Client: What surface does this antibody Fv cover on its target, fungal non-histone chromosomal protein 6?

Consultant: A mostly helical face, where aromatic and other nonpolar side chains lie among charged ones. All structures and binding outcomes here are computed, and would need experiments to confirm them.

Client: The target sequence is: MAKADTKTKSSTSTQKRTTKAKKDPDAPKRPLSAYMFFSQDQRERVKNANPEAGFGEVGRLLGAKWKEMSEAEKKPYNDMANRDKARAEAEKAAYNKRR

The starting Fv is: VH: EVQLVESGGGLVQPGGSLKLSCAASGFDFSSFTMNWVRQAPGKGLEWVARIEKLLNDYDTYYADSVKDRFTISRDDSKNTAYLQMNNLKTEDTAVYYCARGLGRISFEGSYWGQGTLVTVSS VL: QTVVTQEPSLTVSPGGTVTLTCGSSTGAVTNGNGPNWVQQKPGQAPRGLIGSHGYPNSGTPARFSGSLLGGKAALTLSGVQPEDEAEYYCLLYHSSLLVFGGGTKLTVL

In silico complex, binder last:
């Protein structure tokens, strides 16, 4: 899924199709960014703290929280993203060998 | 190197109390969630309690089997998590592990302690 | 209460492929349940293999992968090795609580 600041995509032309990973069900999934791991971890908490917020407003709140976080607070999510990048590279290499 | 070391286990009578400690090193303790997980002899794993990291206001959560009897806490200045166990029952007999997590849904670390045995017996 | 169900035991030959599953009494398992996979060998502390998003932890062999399959979480081992003989636990998030499955004993023979 797009990063939280992709709310600007409604005003920008990110119309380019994503990679063909979504078209081939056997292709490896793309790696998630640190922000995406953070968002998945924090969405419920942000929604519960802002029960009247719609989906878009929850996204904006998550983005603002991420921007304010220290590097130490971000580090666990950066570590998750680095591990996922390594997973994706390994799966892509294995996928390419089968072709 | 990440390390987690549990201590404080022992033999206790039903109705008694124990306080377990989990000493952590090798990482920024305040940035991670801490969990207690137990394993009764010959049985599977049972999640017991979670205490959130500073980012999540140190919120605590408990399995129904221990709610109102156990209290999880942490002292980030000492890199230590605790489990205060009150009104112990024989079914609380288990090896108690601490495990590092990232957030509400995650045991993202490969990092568990070696466990401390609690025996509740008359 | 929520029950997390795993196969009690499975057997696979070295080099073979096996898939362990993890179901929930509350309905289909989704990414919102954050399925984690934990390995435990006899006499040892548990070890986390696959994190909540299906991604291997540091040090997890590439032959392990996590996925969602048919409304269950799945752990697939491709090219199983003798050292993979162990008990495997699934862990799911439900409404602020974490719940372990009963574990699957994997025999490699």

Numbering runs sequentially along each chain. Binder residues are marked heavy or light, and the rest are the target's. Each step edits the parent, the best design so far.

The first combines heavy K53→Y, heavy E108→P and light H53→Y. Heavy K53 hydrogen-bonds to Y77, heavy E108 meets M80 and pairs with R83, and light H53 touches F37 and Q40. Suppose I say this would impair recognition. True?

Consultant: True, predicted recognition is impaired. No reliable pose emerges, and the three effects cannot be separated.

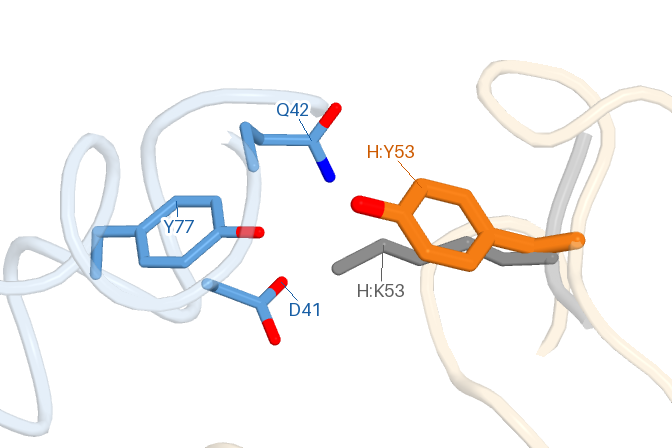
Heavy K53→Y is overlaid on the parent's pose, with the old side chain gray, the new one orange and target D41, Q42 and Y77 blue. Dashes in these pictures mark polar contacts in a single prediction; the text follows the consensus of the predictions, so the two can differ.

Client: Heavy K53→Y and light H53→Y now come with heavy L54→F, at a position lacking steady contact. Does this variant bind more tightly than the parent?

Consultant: No, less tightly in the prediction, and its placement is uncertain. The two repeated edits are suspects, but neither is isolated here.

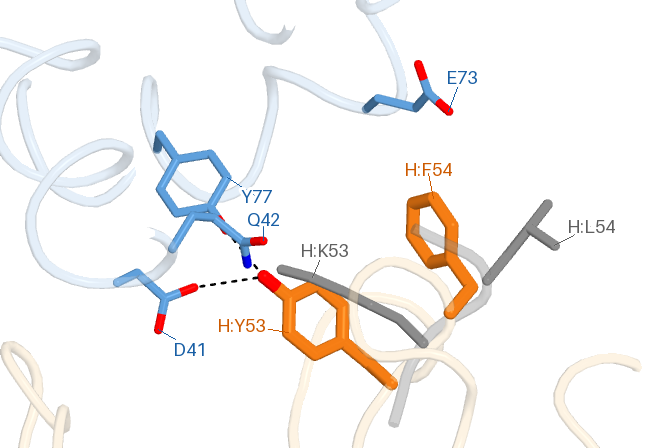
Heavy K53→Y and L54→F appear with target D41, Q42, E73 and Y77.

Client: Heavy S110, in CDR-H3, has no stable target contact. Is binding better after heavy S110→D, or not?

Consultant: It's predicted to be worse. Without a dependable pose, contacts offer no explanation.

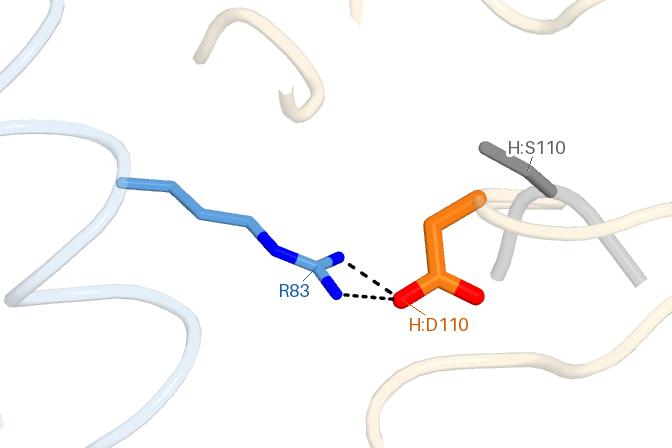
Heavy S110→D appears with target R83.

Client: Explain what light N57→D does to binding. The asparagine only grazes R83.

Consultant: It leaves predicted binding about unchanged. The aspartate finds no lasting partner, and heavy E108 leaves M80. A nearby opposite charge apparently doesn't guarantee a salt bridge. The start remains the parent.

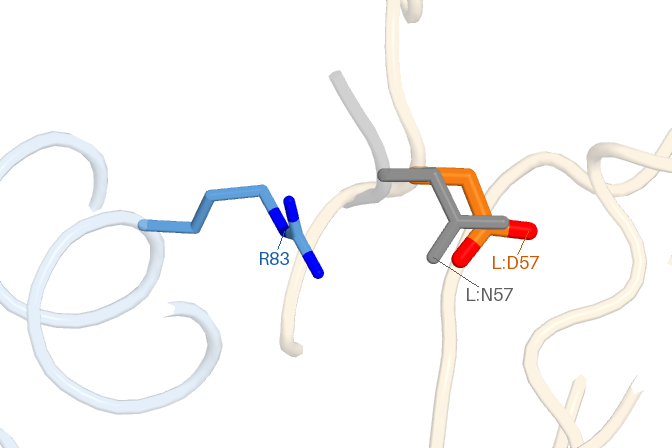
Light N57→D appears with target R83.

Client: Take heavy D59→Y, heavy R104→N and light Y55→W. Heavy D59 pairs with R45, heavy R104 holds E44 and the backbone of Q40 and D41, and light Y55 rests on R87. Is stronger binding predicted?

Consultant: No, it appears weaker, with no settled pose. Removing two salt bridges is a plausible cause, though the bulkier tryptophan could contribute.

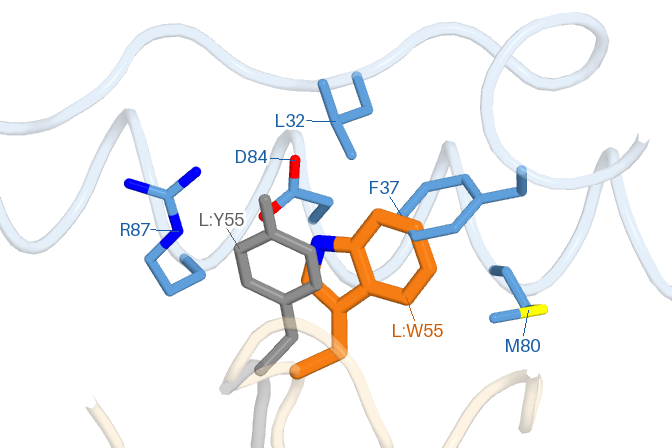
Light Y55→W is overlaid on the parent's pose with target L32, F37, M80, D84 and R87.

Client: Heavy S31, in CDR-H1, touches P76 and hydrogen-bonds to the A72 backbone. Where does heavy S31→L stand relative to the parent?

Consultant: Ahead in predicted binding, so it becomes the parent. Leucine gives up the hydrogen bond and lies against E73 and P76, while light H53 gains a backbone hydrogen bond with K29. Covering more surface around the proline ring probably repays the loss.

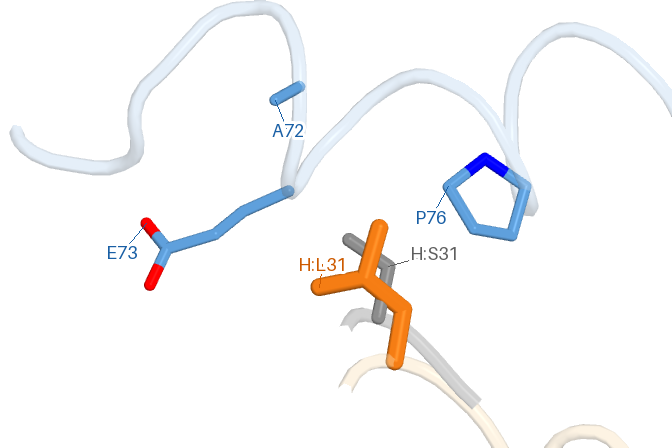
Heavy S31→L appears with target A72, E73 and P76.

Client: Heavy I105, in CDR-H3, just brushes Q40. Heavy I105→L would impair recognition. True?

Consultant: Not true; modelled recognition stays about steady. Leucine settles against Q40 and light Y93 against E44, but exchanging similar side chains seems to add little. The edit isn't kept.

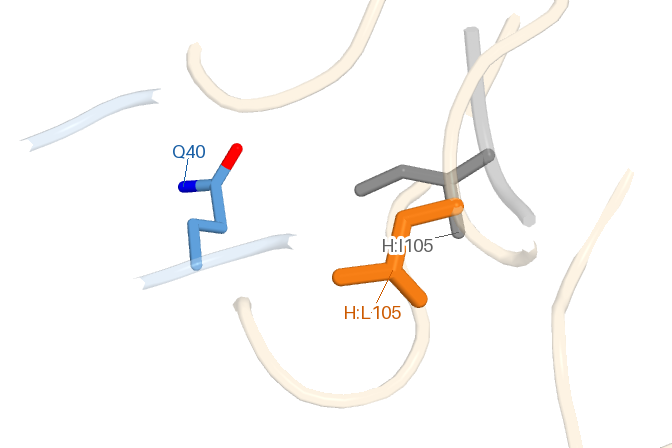
Heavy I105→L appears with target Q40.

Client: Next come heavy G103→L, heavy S110→D and light N31→D. The glycine skims D41, and the others lack steady contacts. Does this variant bind more tightly?

Consultant: Yes, more tightly by prediction, and all three carry forward. Heavy L103 nestles against F37, D41, Y77 and M80, and light D31 forms a salt bridge with K29. Heavy K53, R104 and E108 lose their bonds to Y77, Q40 and R83, respectively. Filling a largely nonpolar patch and adding a charge pair could both help. Heavy D110, unfavorable alone earlier, has no steady partner and may be a passenger.

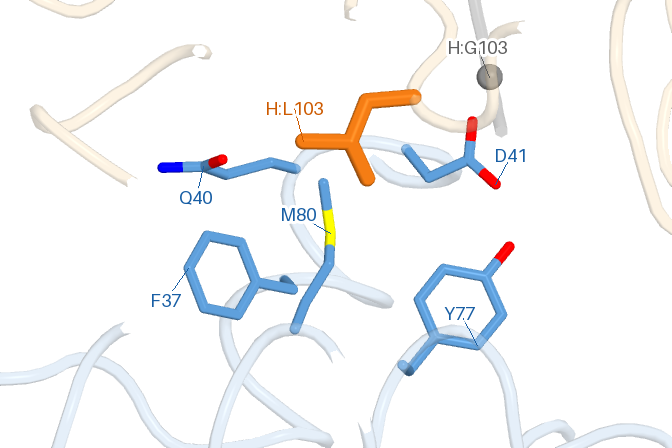
Heavy G103→L appears with target F37, Q40, D41, Y77 and M80.

Client: Heavy S106 makes no consistent target contact. Is heavy S106→L predicted to bind more strongly?

Consultant: No, it appears to bind more weakly. Leucine hardly reaches Q40, and heavy E108 loses M80. The added bulk may disturb CDR-H3.

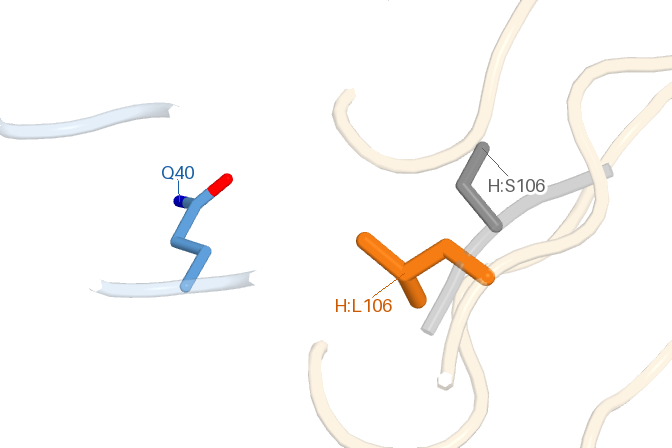
Heavy S106→L appears with target Q40.

Client: Explain what heavy K53→Q, heavy L55→Q and light Y93→L do together. In this parent, heavy K53 pairs with D41, heavy L55 touches Q42, and light Y93 hydrogen-bonds to E44.

Consultant: They greatly impair predicted binding and leave no trustworthy pose. Depriving two target carboxylates of these partners may be responsible, but no single edit can be blamed.

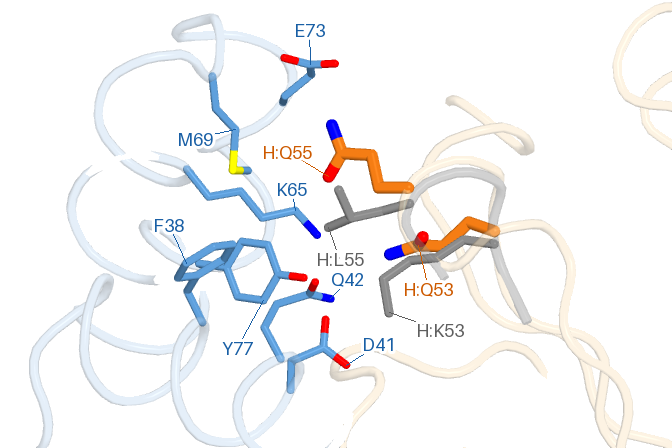
Heavy L55→Q and K53→Q are overlaid on the parent's pose with target residues including D41, Q42 and Y77.

Client: Consider heavy L31→H, N56→L and L103→R. Heavy L31 covers E73 and P76, heavy N56 bonds to D41 and Q42 and touches R45, and heavy L103 meets F37, D41, Y77 and M80. Is stronger binding predicted?

Consultant: No, it appears far weaker, and the pose is unresolved. Putting a charge into the nonpolar patch could be costly, as could losing the asparagine's hydrogen bonds or the fit at P76.

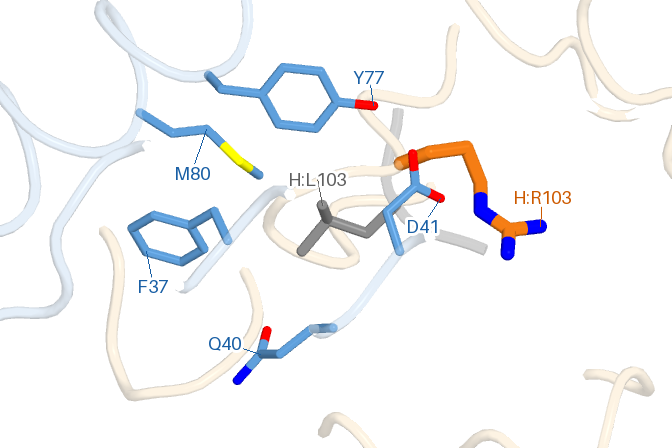
Heavy L103→R is overlaid on the parent's pose with target F37, Q40, D41, Y77 and M80.

Client: Light H53, in CDR-L2, now touches K29 and L32 and bonds to the R30 backbone. Where does light H53→Y alone stand?

Consultant: About level with the parent in computed binding, and it isn't adopted. Tyrosine keeps L32, makes a backbone hydrogen bond with K29, and both touches and bonds to Q40. That looks like an even trade.

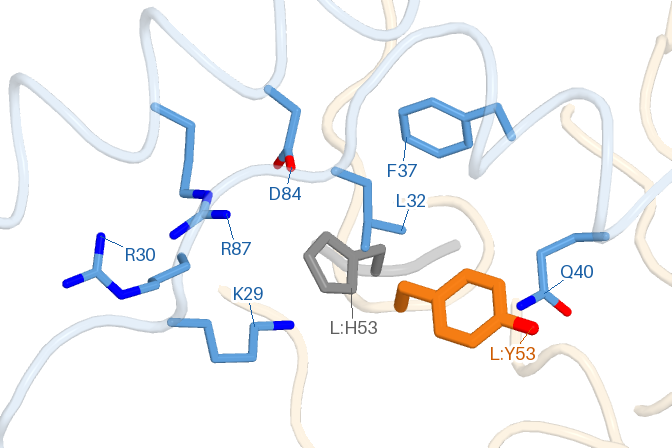
Light H53→Y appears with target residues including K29, R30, L32 and Q40.

Client: Heavy L31→G comes with light Y55→F. The leucine covers E73 and P76; the tyrosine lies against M80, R83 and D84 and hydrogen-bonds to R83. This pair would impair recognition. True?

Consultant: True, predicted recognition falls sharply. Glycine scarcely reaches P76, and phenylalanine retains M80 and D84 but loses R83, though heavy L55 gains Y77. The missing leucine side chain, the missing hydroxyl or both could account for it.

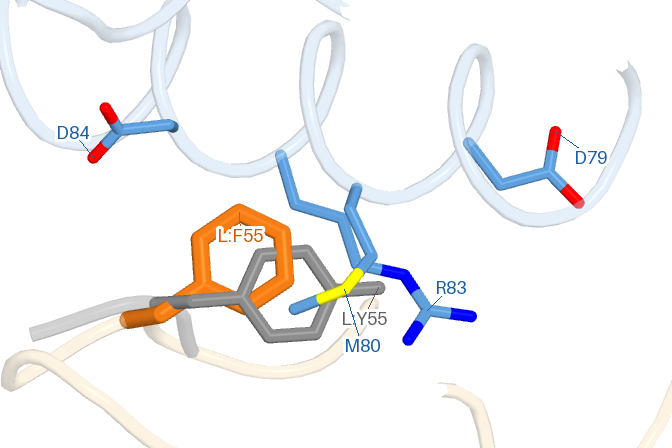
Light Y55→F appears with target D79, M80, R83 and D84.

Client: Now take heavy N56→S and I105→F. The asparagine still engages D41, Q42 and R45, while the isoleucine grazes Q40. Does this variant bind more tightly than the parent?

Consultant: Yes, tighter binding is expected, and both edits are kept. Serine hydrogen-bonds to Q42 and makes a backbone hydrogen bond with R45, while phenylalanine lies against E44. The smaller polar residue may fit better, or the ring may add useful packing.

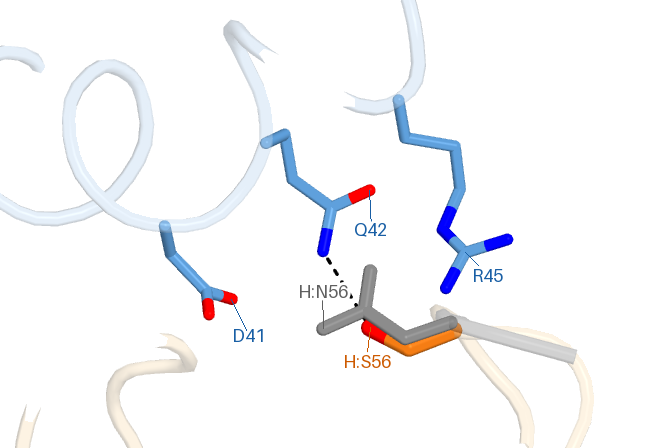
Heavy N56→S appears with target D41, Q42 and R45.

Client: Heavy S106 still has no steady partner. On this parent, is binding better after heavy S106→L, or not?

Consultant: It's predicted to be far worse. Leucine only brushes M80. Heavy L55 gains F38 and heavy E108 pairs with R83, but heavy L103 loses F37, and light H53 loses its packing against K29 and L32. Bulk here seems to unsettle contacts elsewhere.

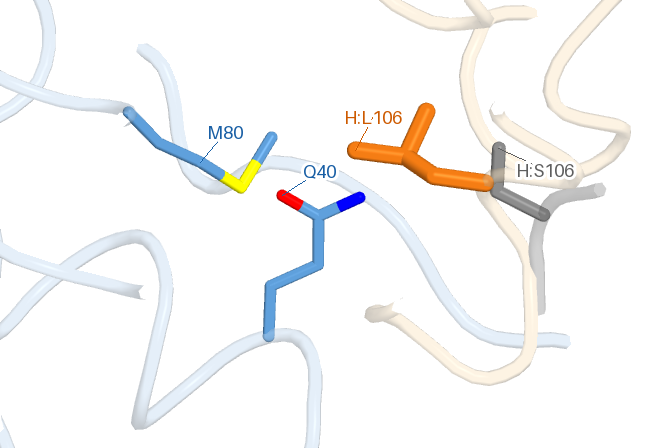
Heavy S106→L appears with target Q40 and M80.

Client: Explain what heavy K53→R and F105→Q do to binding. The lysine pairs with D41, and the ring rests on E44.

Consultant: They severely impair modelled binding. Arginine keeps the salt bridge and adds a hydrogen bond to Y77, but glutamine finds no stable contact. The pose shifts: heavy E108 gains R83, while heavy L31, F32 and L102 lose E73, P76 and Y77, respectively. The lost packing probably outweighs the new polar bonds, and either edit could cause the shift.

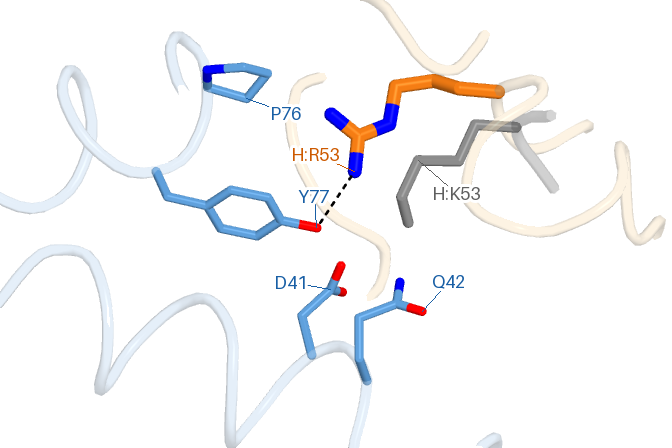
Heavy K53→R appears with target D41, Q42, P76 and Y77.

Client: Which design is best overall?

Consultant: The one carrying heavy S31→L, N56→S, G103→L, I105→F and S110→D, plus light N31→D. It is predicted to bind far better than the start, with a confidently modelled interface.

Its sequence is: VH: EVQLVESGGGLVQPGGSLKLSCAASGFDFSLFTMNWVRQAPGKGLEWVARIEKLLSDYDTYYADSVKDRFTISRDDSKNTAYLQMNNLKTEDTAVYYCARGLLRFSFEGDYWGQGTLVTVSS VL: QTVVTQEPSLTVSPGGTVTLTCGSSTGAVTDGNGPNWVQQKPGQAPRGLIGSHGYPNSGTPARFSGSLLGGKAALTLSGVQPEDEAEYYCLLYHSSLLVFGGGTKLTVL

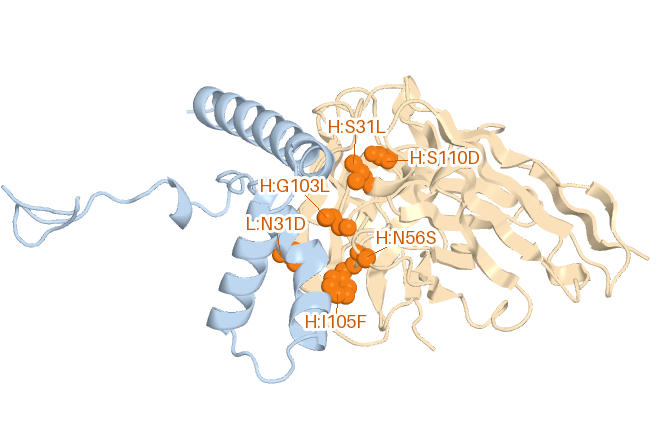
The whole final complex shows the target pale blue, the binder pale orange and side chains that differ from the start as orange spheres.

Client: What does this target want from a binder?

Consultant: The predictions favor nonpolar packing: heavy L102 and L103 over the patch formed by F37, P76, Y77 and M80, and heavy L31 and F32 around P76. Of the retained edits, only heavy S31→L shows its benefit alone.

Around that patch they favor complementary charges, with heavy K53 facing D41, heavy R104 facing E44, and heavy D57 and D59 facing R45. The best design also has a small polar residue at heavy 56, an aromatic ring at heavy 105 and a tyrosine at light 55 bonding to R83, though these preferences rest on combined edits. The light D31 salt bridge doesn't persist in the final model.

The predictions argue against leucine at heavy 106 and, less directly, against charging heavy 103, stripping the side chain from heavy 31 or removing the partners of D41, E44 and R45. They also discourage gaining polar bonds at the expense of established packing.